# Recognizing a helical face with a nanobody

An exposed helix offers a binder little to enclose. On this face of 5-carboxymethyl-2-hydroxymuconate Delta-isomerase from Gammaproteobacteria, methionine and leucine lie among glutamines and charged side chains. A nanobody must cover the greasy patches while compensating their polar neighbours for lost water.

Target sequence: MPHCIVEYSANLNGQALVDLVHQGALASELFQAQGSDIKVRAIPYSEFKTGSVDISFIHVTMRILSGRNDEQKTMLTQRVLMQLQTLIKVDCSLSVEVVDIDRETYSKVVV

Starting nanobody: QVQLAESGGGLVQAGGSLRLSCAASGRTDSLIGMGWFRQAPGKERDFVAGIDLKWEGLYYADSVKGRFTITRDNYKNTLYLQMDSLKPEDTAVYYCKGLERVGGPHEFWAVWGQGTLVTVSS

In silico complex, binder last:
């Protein structure tokens, strides 16, 4: 049940990033086949600094239910990263991380 | 670190085919992904096709799906782009891109080749 949060520098196209992250998560095959449970949202930042040279950034937090091993998590982050690469040509810092959601304390309903 | 060298560009008539090569040398075991981008005159560099080297995921721009095929020869550390059914709008300089592992365990840096020109005449 992934919740994916895209933080990005405001000069980038947030909706395009949302679509790419969803496609990368779907391509991992760790979730339902049609991606009905994959939720992606984005928040732009107008104020940021990216090291000694100010370049664009994208940081994705993939919050997923616990239980996957490190190889599965690495595959997930790298598939999402590869999708983001299709839009981003130069001058961008891209990073993707996984954060486990505790299965025992997670609650969800779709109405 | 990793060096990339493209070859195989040239002049071809519409409907024709070309095969581009990208030879990787140096620390090639540090690559996790490779791909092709292209830049038409006066335009920005656009994604064409890519491959995830560990899990072999394939990625194609919509404009080339069904016409272009990306493949890799692990023994030669060479990435190929088979371009079929070429159109004049495919005219561009084609660049090979690699993602090279550097620094921390999952930190990567983009490396680019110098490009090879493809011209598709009508």
């Amino acid at each position: 049940m992934p919740h994916c949060i895209v933080e990005y520098s405001a000069n980038l196209n947030g909706q395009a990033l949302v679509d790419l992250v969803h496609q990368g998560a779907l391509a991992s095959e760790l979730f339902q086949a049609q991606g009905s449970d994959i939720k992606v949202r984005a928040i732009p930042y107008s104020e940021f600094k990216t090291g000694s040279v100010d370049i664009s950034f994208i940081h994705v937090t993939m919050r997923i239910l616990s239980g996957r091993n490190d190889e599965q998590k690495t595959m997930l982050t790298q598939r999402v990263l590869m999708q983001l690469q299709t839009l981003i040509k130069v001058d961008c810092s891209l990073s993707v991380e996984v954060v486990d959601i505790d299965r025992e304390t997670y609650s969800k309903v779709v109405v | 670190q990793v060096q990339l060298a493209e070859s195989g560009g040239g002049l071809v008539q519409a409907g024709g085919s070309l095969r581009l090569s990208c030879a990787a040398s140096g620390r090639t075991d540090s690559l996790i992904g490779m791909g092709w981008f292209r830049q038409a005159p006066g335009k920005e560099r656009d994604f064409v096709a890519g491959i995830d080297l560990k899990w072999e995921g394939l990625y194609y721009a919509d404009s080339v799906k069904g016409r272009f095929t990306i493949t890799r020869d692990n023994y030669k550390n060479t990435l190929y782009l088979q371009m079929d059914s070429l159109k004049p709008e495919d005219t561009a300089v084609y660049y090979c891109k690699g993602l090279e592992r550097v620094g921390g365990p999952h930190e990567f840096w983009a490396v680019w080749g110098q490009g090879t020109l493809v011209t598709v005449s009508s």

All structures and binding effects here are computed, not measured. Numbering runs sequentially along each chain, without an antibody scheme.

The starting nanobody is the first working design. Its CDR2 lays Trp55 and Tyr59 along the helix, while in CDR3, Phe108 meets target Leu81, and Lys97 and Leu99 meet target Gln85. From the framework, Phe47 touches target Thr86, and Glu44 and Asp46 form salt bridges with target Lys89.

## 1. Trp55→Thr + Phe108→Glu

Binder Trp55 covers target Thr74, Met75 and Gln78, and binder Phe108 rests on target Leu81. Given these mutations, the nanobody is predicted to bind worse. No reliable pose emerges. Losing both aromatic surfaces plausibly removes too much nonpolar contact, and the starting design stays.

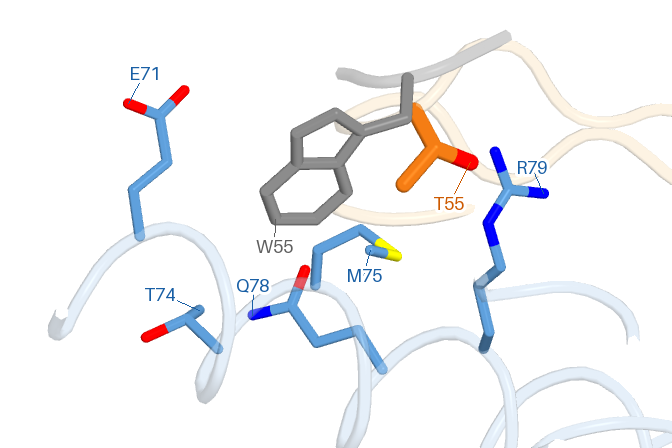
Trp55→Thr overlaid on the earlier pose, with the old side chain gray, the new one orange, and target Glu71, Thr74, Met75, Gln78 and Arg79 blue. The close-ups each come from a single predicted structure, whose polar contacts are dashed; the text goes by what most predictions agree on, which may be fewer bonds.

## 2. Trp55→Phe + Glu100→Lys

The ring over target Thr74, Met75 and Gln78 shrinks, and CDR3's Glu100, which has no lasting contact, reverses charge. Computed for this pair: essentially unaltered binding.

Phe55 keeps the packing, and its backbone hydrogen-bonds to target Arg79, which also gains a salt bridge with binder Asp52. Lys100 finds no partner. The smaller ring appears sufficient, but neither mutation is adopted.

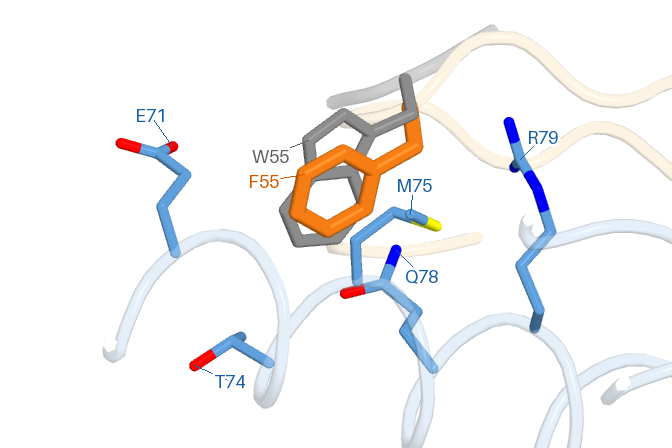
Trp55→Phe beside target Glu71, Thr74, Met75, Gln78 and Arg79.

## 3. Lys54→Asp + Trp55→Phe

In CDR2, Lys54 has no steady partner, while Trp55 lies against target Thr74, Met75 and Gln78. This variant's predicted affinity is far higher than the working design's.

Asp54 packs against target Gln78 and hydrogen-bonds to it, and Phe55 behaves as in design 2. Binder Asp52 now bonds to target Gln78 and Arg79, and binder Ile32 reaches target Met82. Replacing a cation with a hydrogen-bond acceptor probably suits this glutamine and arginine patch, though the smaller ring may cooperate. Both mutations are carried forward.

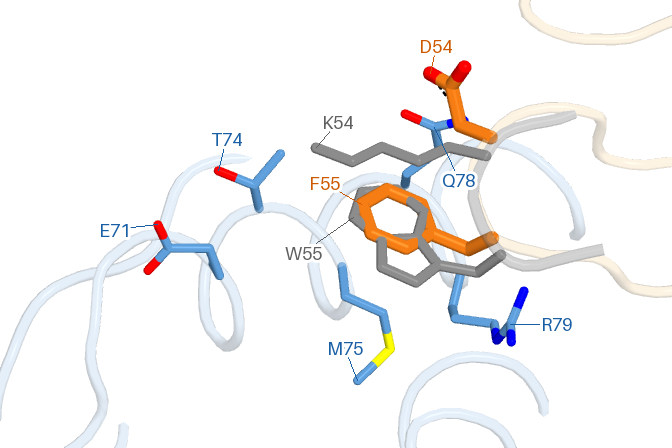
Lys54→Asp + Trp55→Phe with target Thr74, Met75, Gln78 and Arg79.

## 4. Asp54→Gln + Tyr59→Leu

Asp54 bonds to target Gln78, and Tyr59 spans target Met82 and Gln83. With these replacements, the binder is expected to bind about as well as before.

Gln54 preserves the hydrogen bond, suggesting that negative charge is dispensable there. Leu59 touches only target Gln83. Binder Ile32 leaves target Met82 and the salt bridges to target Lys89 disappear, at little apparent cost, which the contacts do not explain. The working design stands.

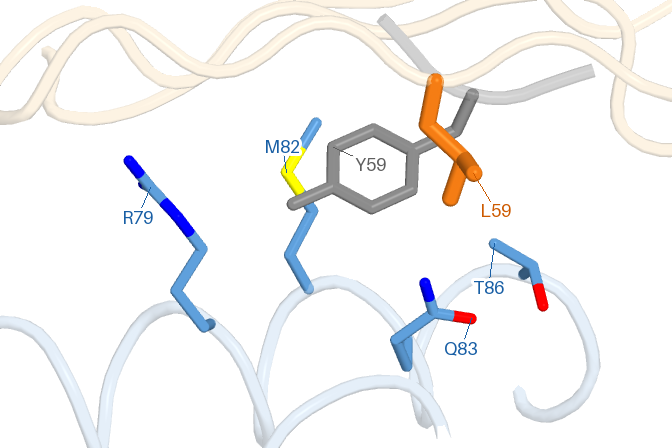
Tyr59→Leu beside target Arg79, Met82, Gln83 and Thr86.

## 5. Phe55→Ile + Gly57→Phe

Phe55 covers target Thr74, Met75 and Gln78, while nearby Gly57 only grazes target Arg79. The computed result is much weaker binding.

Ile55 abandons the ring's patch for target Arg79, and Phe57 adds no substantial contact. Target Gln78 loses its bond to binder Asp52 and its packing with binder Asp54. A branched chain may replace a flat ring poorly, and losing glycine may strain the loop. Neither mutation is kept.

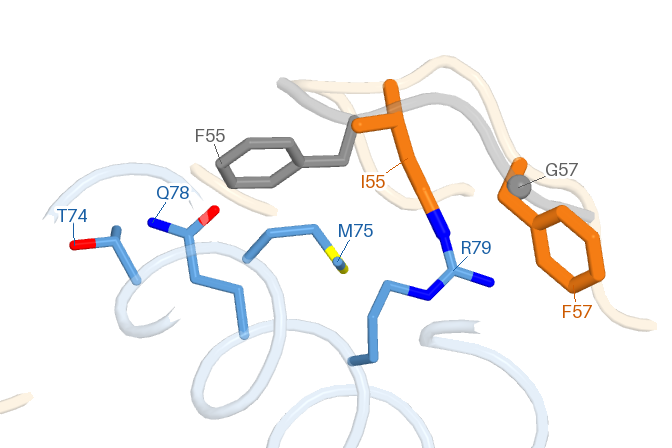
Phe55→Ile + Gly57→Phe with target Thr74, Met75, Gln78 and Arg79.

## 6. Ile32→Leu + Asp52→Asn

Ile32 of CDR1 and Asp52 of CDR2 both touch target Met82, and the aspartate also bonds to target Gln78 and Arg79. Modelled affinity falls far below that of the working design.

Leu32 contacts target Gln78 and Met82, but Asn52 keeps only the methionine contact, and binder Phe55 slips off target Thr74. Asparagine preserves shape but cannot form a salt bridge, making the lost charge a likely, though unisolated, cause. The pair is dropped.

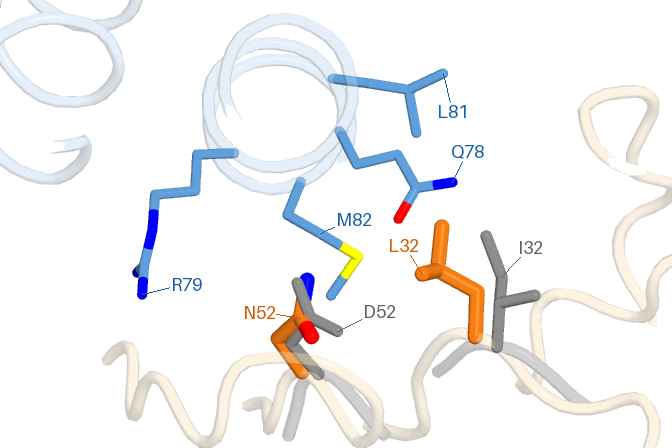
Ile32→Leu + Asp52→Asn with target Gln78, Arg79, Leu81 and Met82.

## 7. Phe55→Trp + Trp109→Asp

Phe55 sits on target Thr74, Met75 and Gln78, whereas Trp109 in CDR3 makes no persistent contact. If the binder takes both mutations, it is predicted to bind worse.

Trp55 covers the same patch, but target Arg79 loses both that residue's backbone bond and its salt bridge with binder Asp52. Asp109 remains unengaged. The larger ring may shift CDR2, although an indirect effect from position 109 is possible. The working design is unchanged.

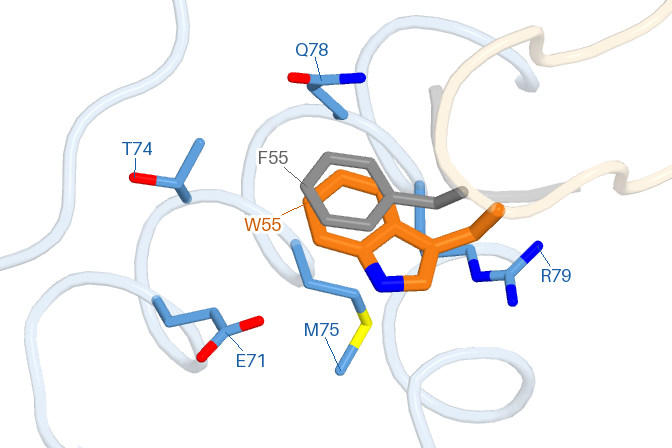
Phe55→Trp against target Glu71, Thr74, Met75, Gln78 and Arg79.

## 8. Ile32→Gln + Lys97→His

Ile32 leans on target Met82, and Lys97 hydrogen-bonds to target Gln85. Computed for these mutations: weaker binding.

Both new side chains merely brush the target. Binder His106 and Trp112 pick up target Gln78 and Lys89 respectively, but the CDR2 aspartates lose contacts with that glutamine, and binder Asp46 loses its salt bridge. Histidine may be too short to replace lysine here. Both mutations are set aside.

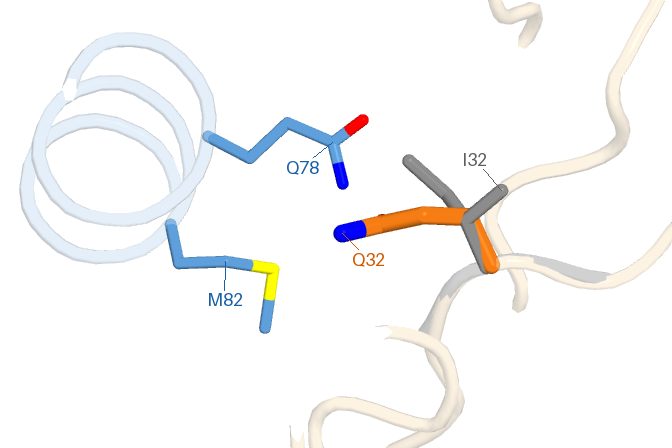
Ile32→Gln near target Gln78 and Met82.

## 9. Phe55→Ile + Tyr59→Asn

These CDR2 rings cover successive stretches of the target helix: Thr74, Met75 and Gln78, then Met82 and Gln83. The variant's predicted affinity is far lower than the working design's. It cannot be placed with confidence, so lost aromatic packing is only a plausible explanation. Both rings stay.

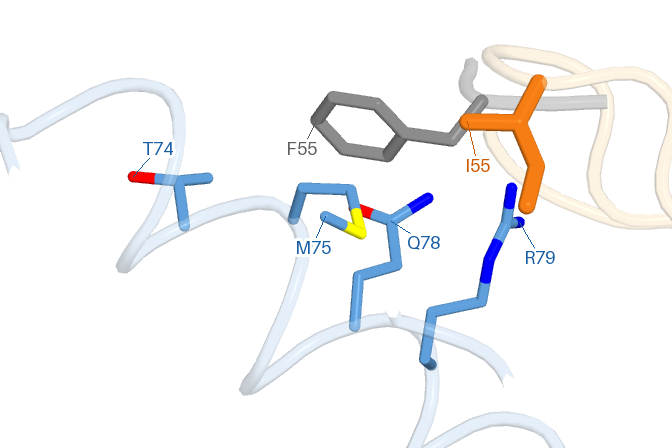
Phe55→Ile overlaid on the earlier pose, with target Thr74, Met75, Gln78 and Arg79.

## 10. Ile32→Ser + His106→Arg

Ile32 touches target Met82, while His106 in CDR3 has no stable partner. Given this pair, the nanobody is expected to bind better.

Ser32 makes a backbone hydrogen bond with target Gln78. Arg106 bonds to the same glutamine and lies against target Thr74. All three CDRs now converge on that glutamine, which may more than repay the lost nonpolar contact. Both mutations join the working design, with their separate contributions unknown.

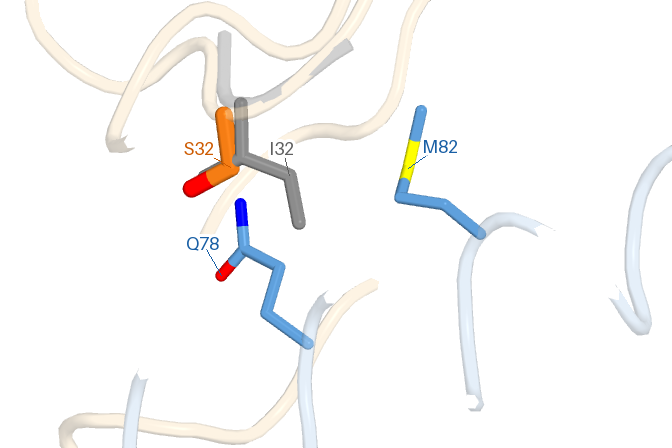
Ile32→Ser near target Gln78 and Met82.

## 11. Gly104→Arg + Trp109→Asp

Neither of these CDR3 residues contacts the target consistently. The calculation gives tighter binding.

Arg104 and Asp109 make no steady contact either, so the interface does not explain the gain. Altered loop conformation or longer-range electrostatics might contribute. Both are carried forward, and the result makes Trp55 the likelier liability in design 7.

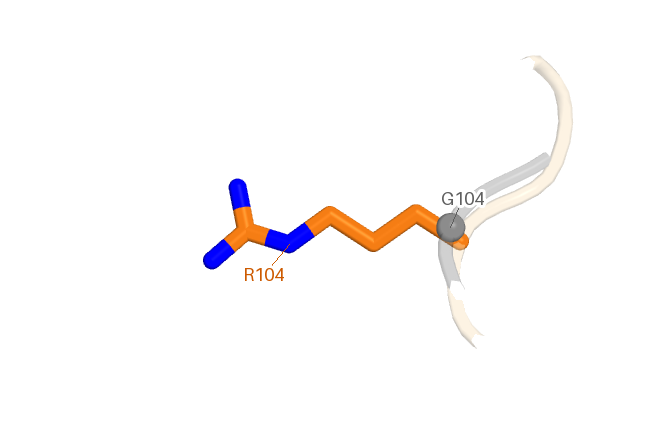
Gly104→Arg, with no target residue near enough to draw.

## 12. Ile51→Tyr + Asp52→Leu

In CDR2, Ile51 skims target Met82, while Asp52 engages target Gln78, Arg79 and Met82. Against the working design, modelled affinity is much lower.

No dependable pose results. Leucine can supply neither the hydrogen bond nor the salt bridge, consistent with design 6, although the bulky tyrosine could also disturb the loop. Neither is retained.

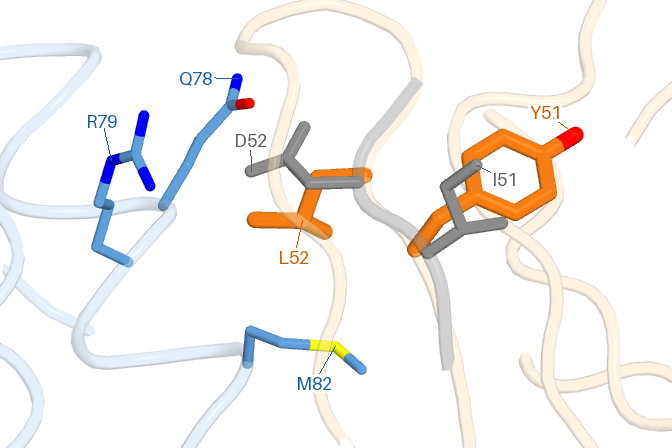
Ile51→Tyr + Asp52→Leu with target Gln78, Arg79 and Met82.

## 13. Asp54→Tyr + Phe55→Tyr

Asp54 bonds to target Gln78, which Phe55 covers along with target Thr74 and Met75. With tyrosine at both positions, the binder is predicted to bind worse.

Tyr55 keeps the ring's contacts and adds hydrogen bonds to target Glu71 and the backbone of target Met75. Tyr54, however, disengages, and binder Glu56 loses its backbone bond to target Arg79. These losses may outweigh the new bonds, leaving Tyr55's own merit unresolved. The pair is discarded.

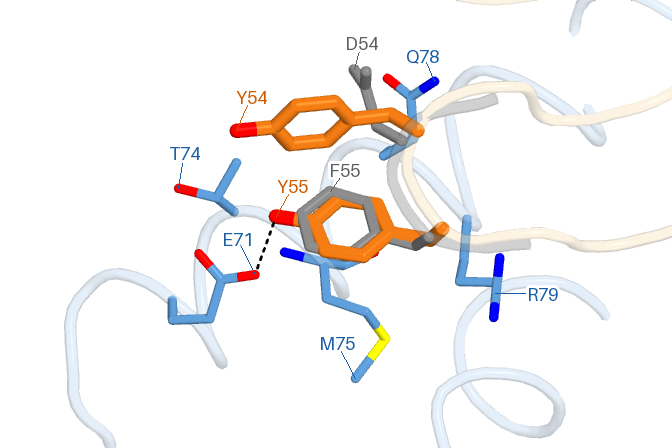
Asp54→Tyr + Phe55→Tyr with target Glu71, Thr74, Met75, Gln78 and Arg79.

## 14. Arg106→Lys + Phe108→Trp

Arg106 touches target Thr74 and bonds to target Gln78, while Phe108 rests on target Leu81. Computed for this pair: much weaker binding.

Lys106 keeps the packing but not the hydrogen bond, and Trp108 spreads onto target Gln78. Binder Asp52 loses that glutamine, and binder Glu56 loses target Arg79. Lysine may lack arginine's bonding geometry, or the indole may crowd the polar network. The working design stays.

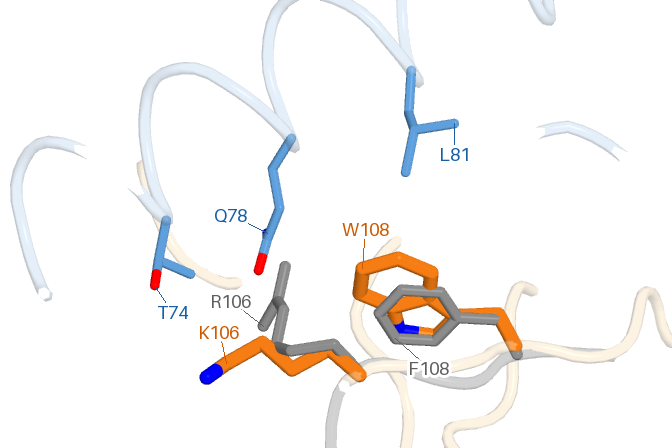
Arg106→Lys + Phe108→Trp with target Thr74, Gln78 and Leu81.

## 15. Asp54→Lys + Arg106→His

Both positions hydrogen-bond to target Gln78, and both revert to their starting residues. Predicted affinity is far below the working design's.

His106 retains arginine's contacts, but Lys54 scarcely reaches the target, and binder Asp52 lets go of target Gln78 and Arg79. This suggests, without isolating the cause, that a cation at position 54 unsettles CDR2. Neither reversion is kept.

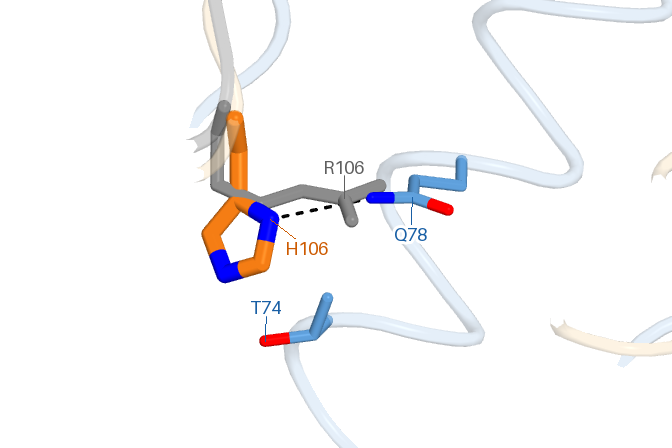
Arg106→His beside target Thr74 and Gln78.

## 16. Ile51→Val + Phe55→Leu

Ile51 lightly contacts target Met82, and Phe55 covers target Thr74, Met75 and Gln78. If both are trimmed, the nanobody is expected to bind far worse. There is no trustworthy pose to interpret, but the outcome fits the other designs lacking a ring at position 55. The working design is retained.

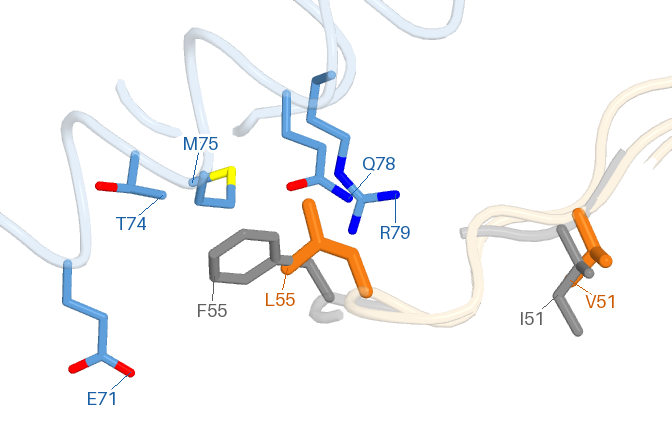
Ile51→Val + Phe55→Leu with target Glu71, Thr74, Met75, Gln78 and Arg79.

## What the target asks of a binder

Design 11 is the best overall, with a confidently modelled interface and predicted binding far stronger than at the start. It carries Ile32→Ser + Lys54→Asp + Trp55→Phe + Gly104→Arg + His106→Arg + Trp109→Asp.

Final nanobody: QVQLAESGGGLVQAGGSLRLSCAASGRTDSLSGMGWFRQAPGKERDFVAGIDLDFEGLYYADSVKGRFTITRDNYKNTLYLQMDSLKPEDTAVYYCKGLERVGRPREFDAVWGQGTLVTVSS

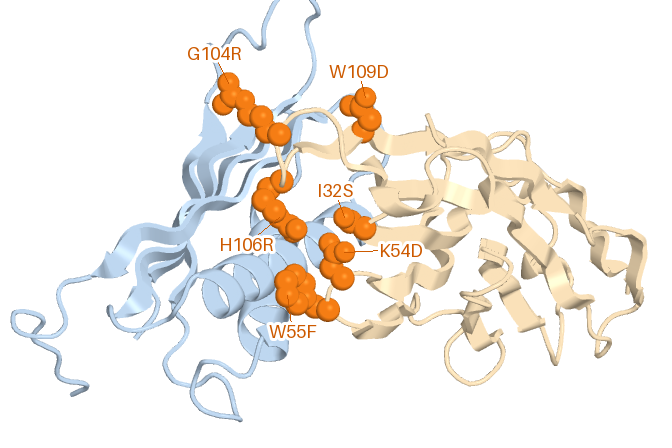
The final complex, with the target pale blue, the binder pale orange and side chains that differ from the start as orange spheres.

The predictions favor surrounding target Gln78 with hydrogen-bond partners, here binder Ser32, Asp52, Asp54 and Arg106. Position 52 appears to need a carboxylate to pair with target Arg79, whereas position 54 accepts aspartate or glutamine. Position 55 is best served by an aromatic ring, preferably phenylalanine, over target Thr74 and Met75.

Farther along, the favored design keeps Phe108 on target Leu81, Tyr59 on target Met82 and Gln83, Lys97 on target Gln85, Phe47 on target Thr86, and framework acids beside target Lys89. Binder Arg104 and Asp109 are favored as a pair, without steady contact.

The predictions argue against nonaromatic residues at binder position 55, neutral ones at 52, lysine or tyrosine at 54, and the seemingly conservative pairing of Lys106 with Trp108. Because the mutations come in pairs, each single-position preference remains an inference. Overall, added contacts seem to count for little when they disrupt the bonds to target Gln78 and Arg79.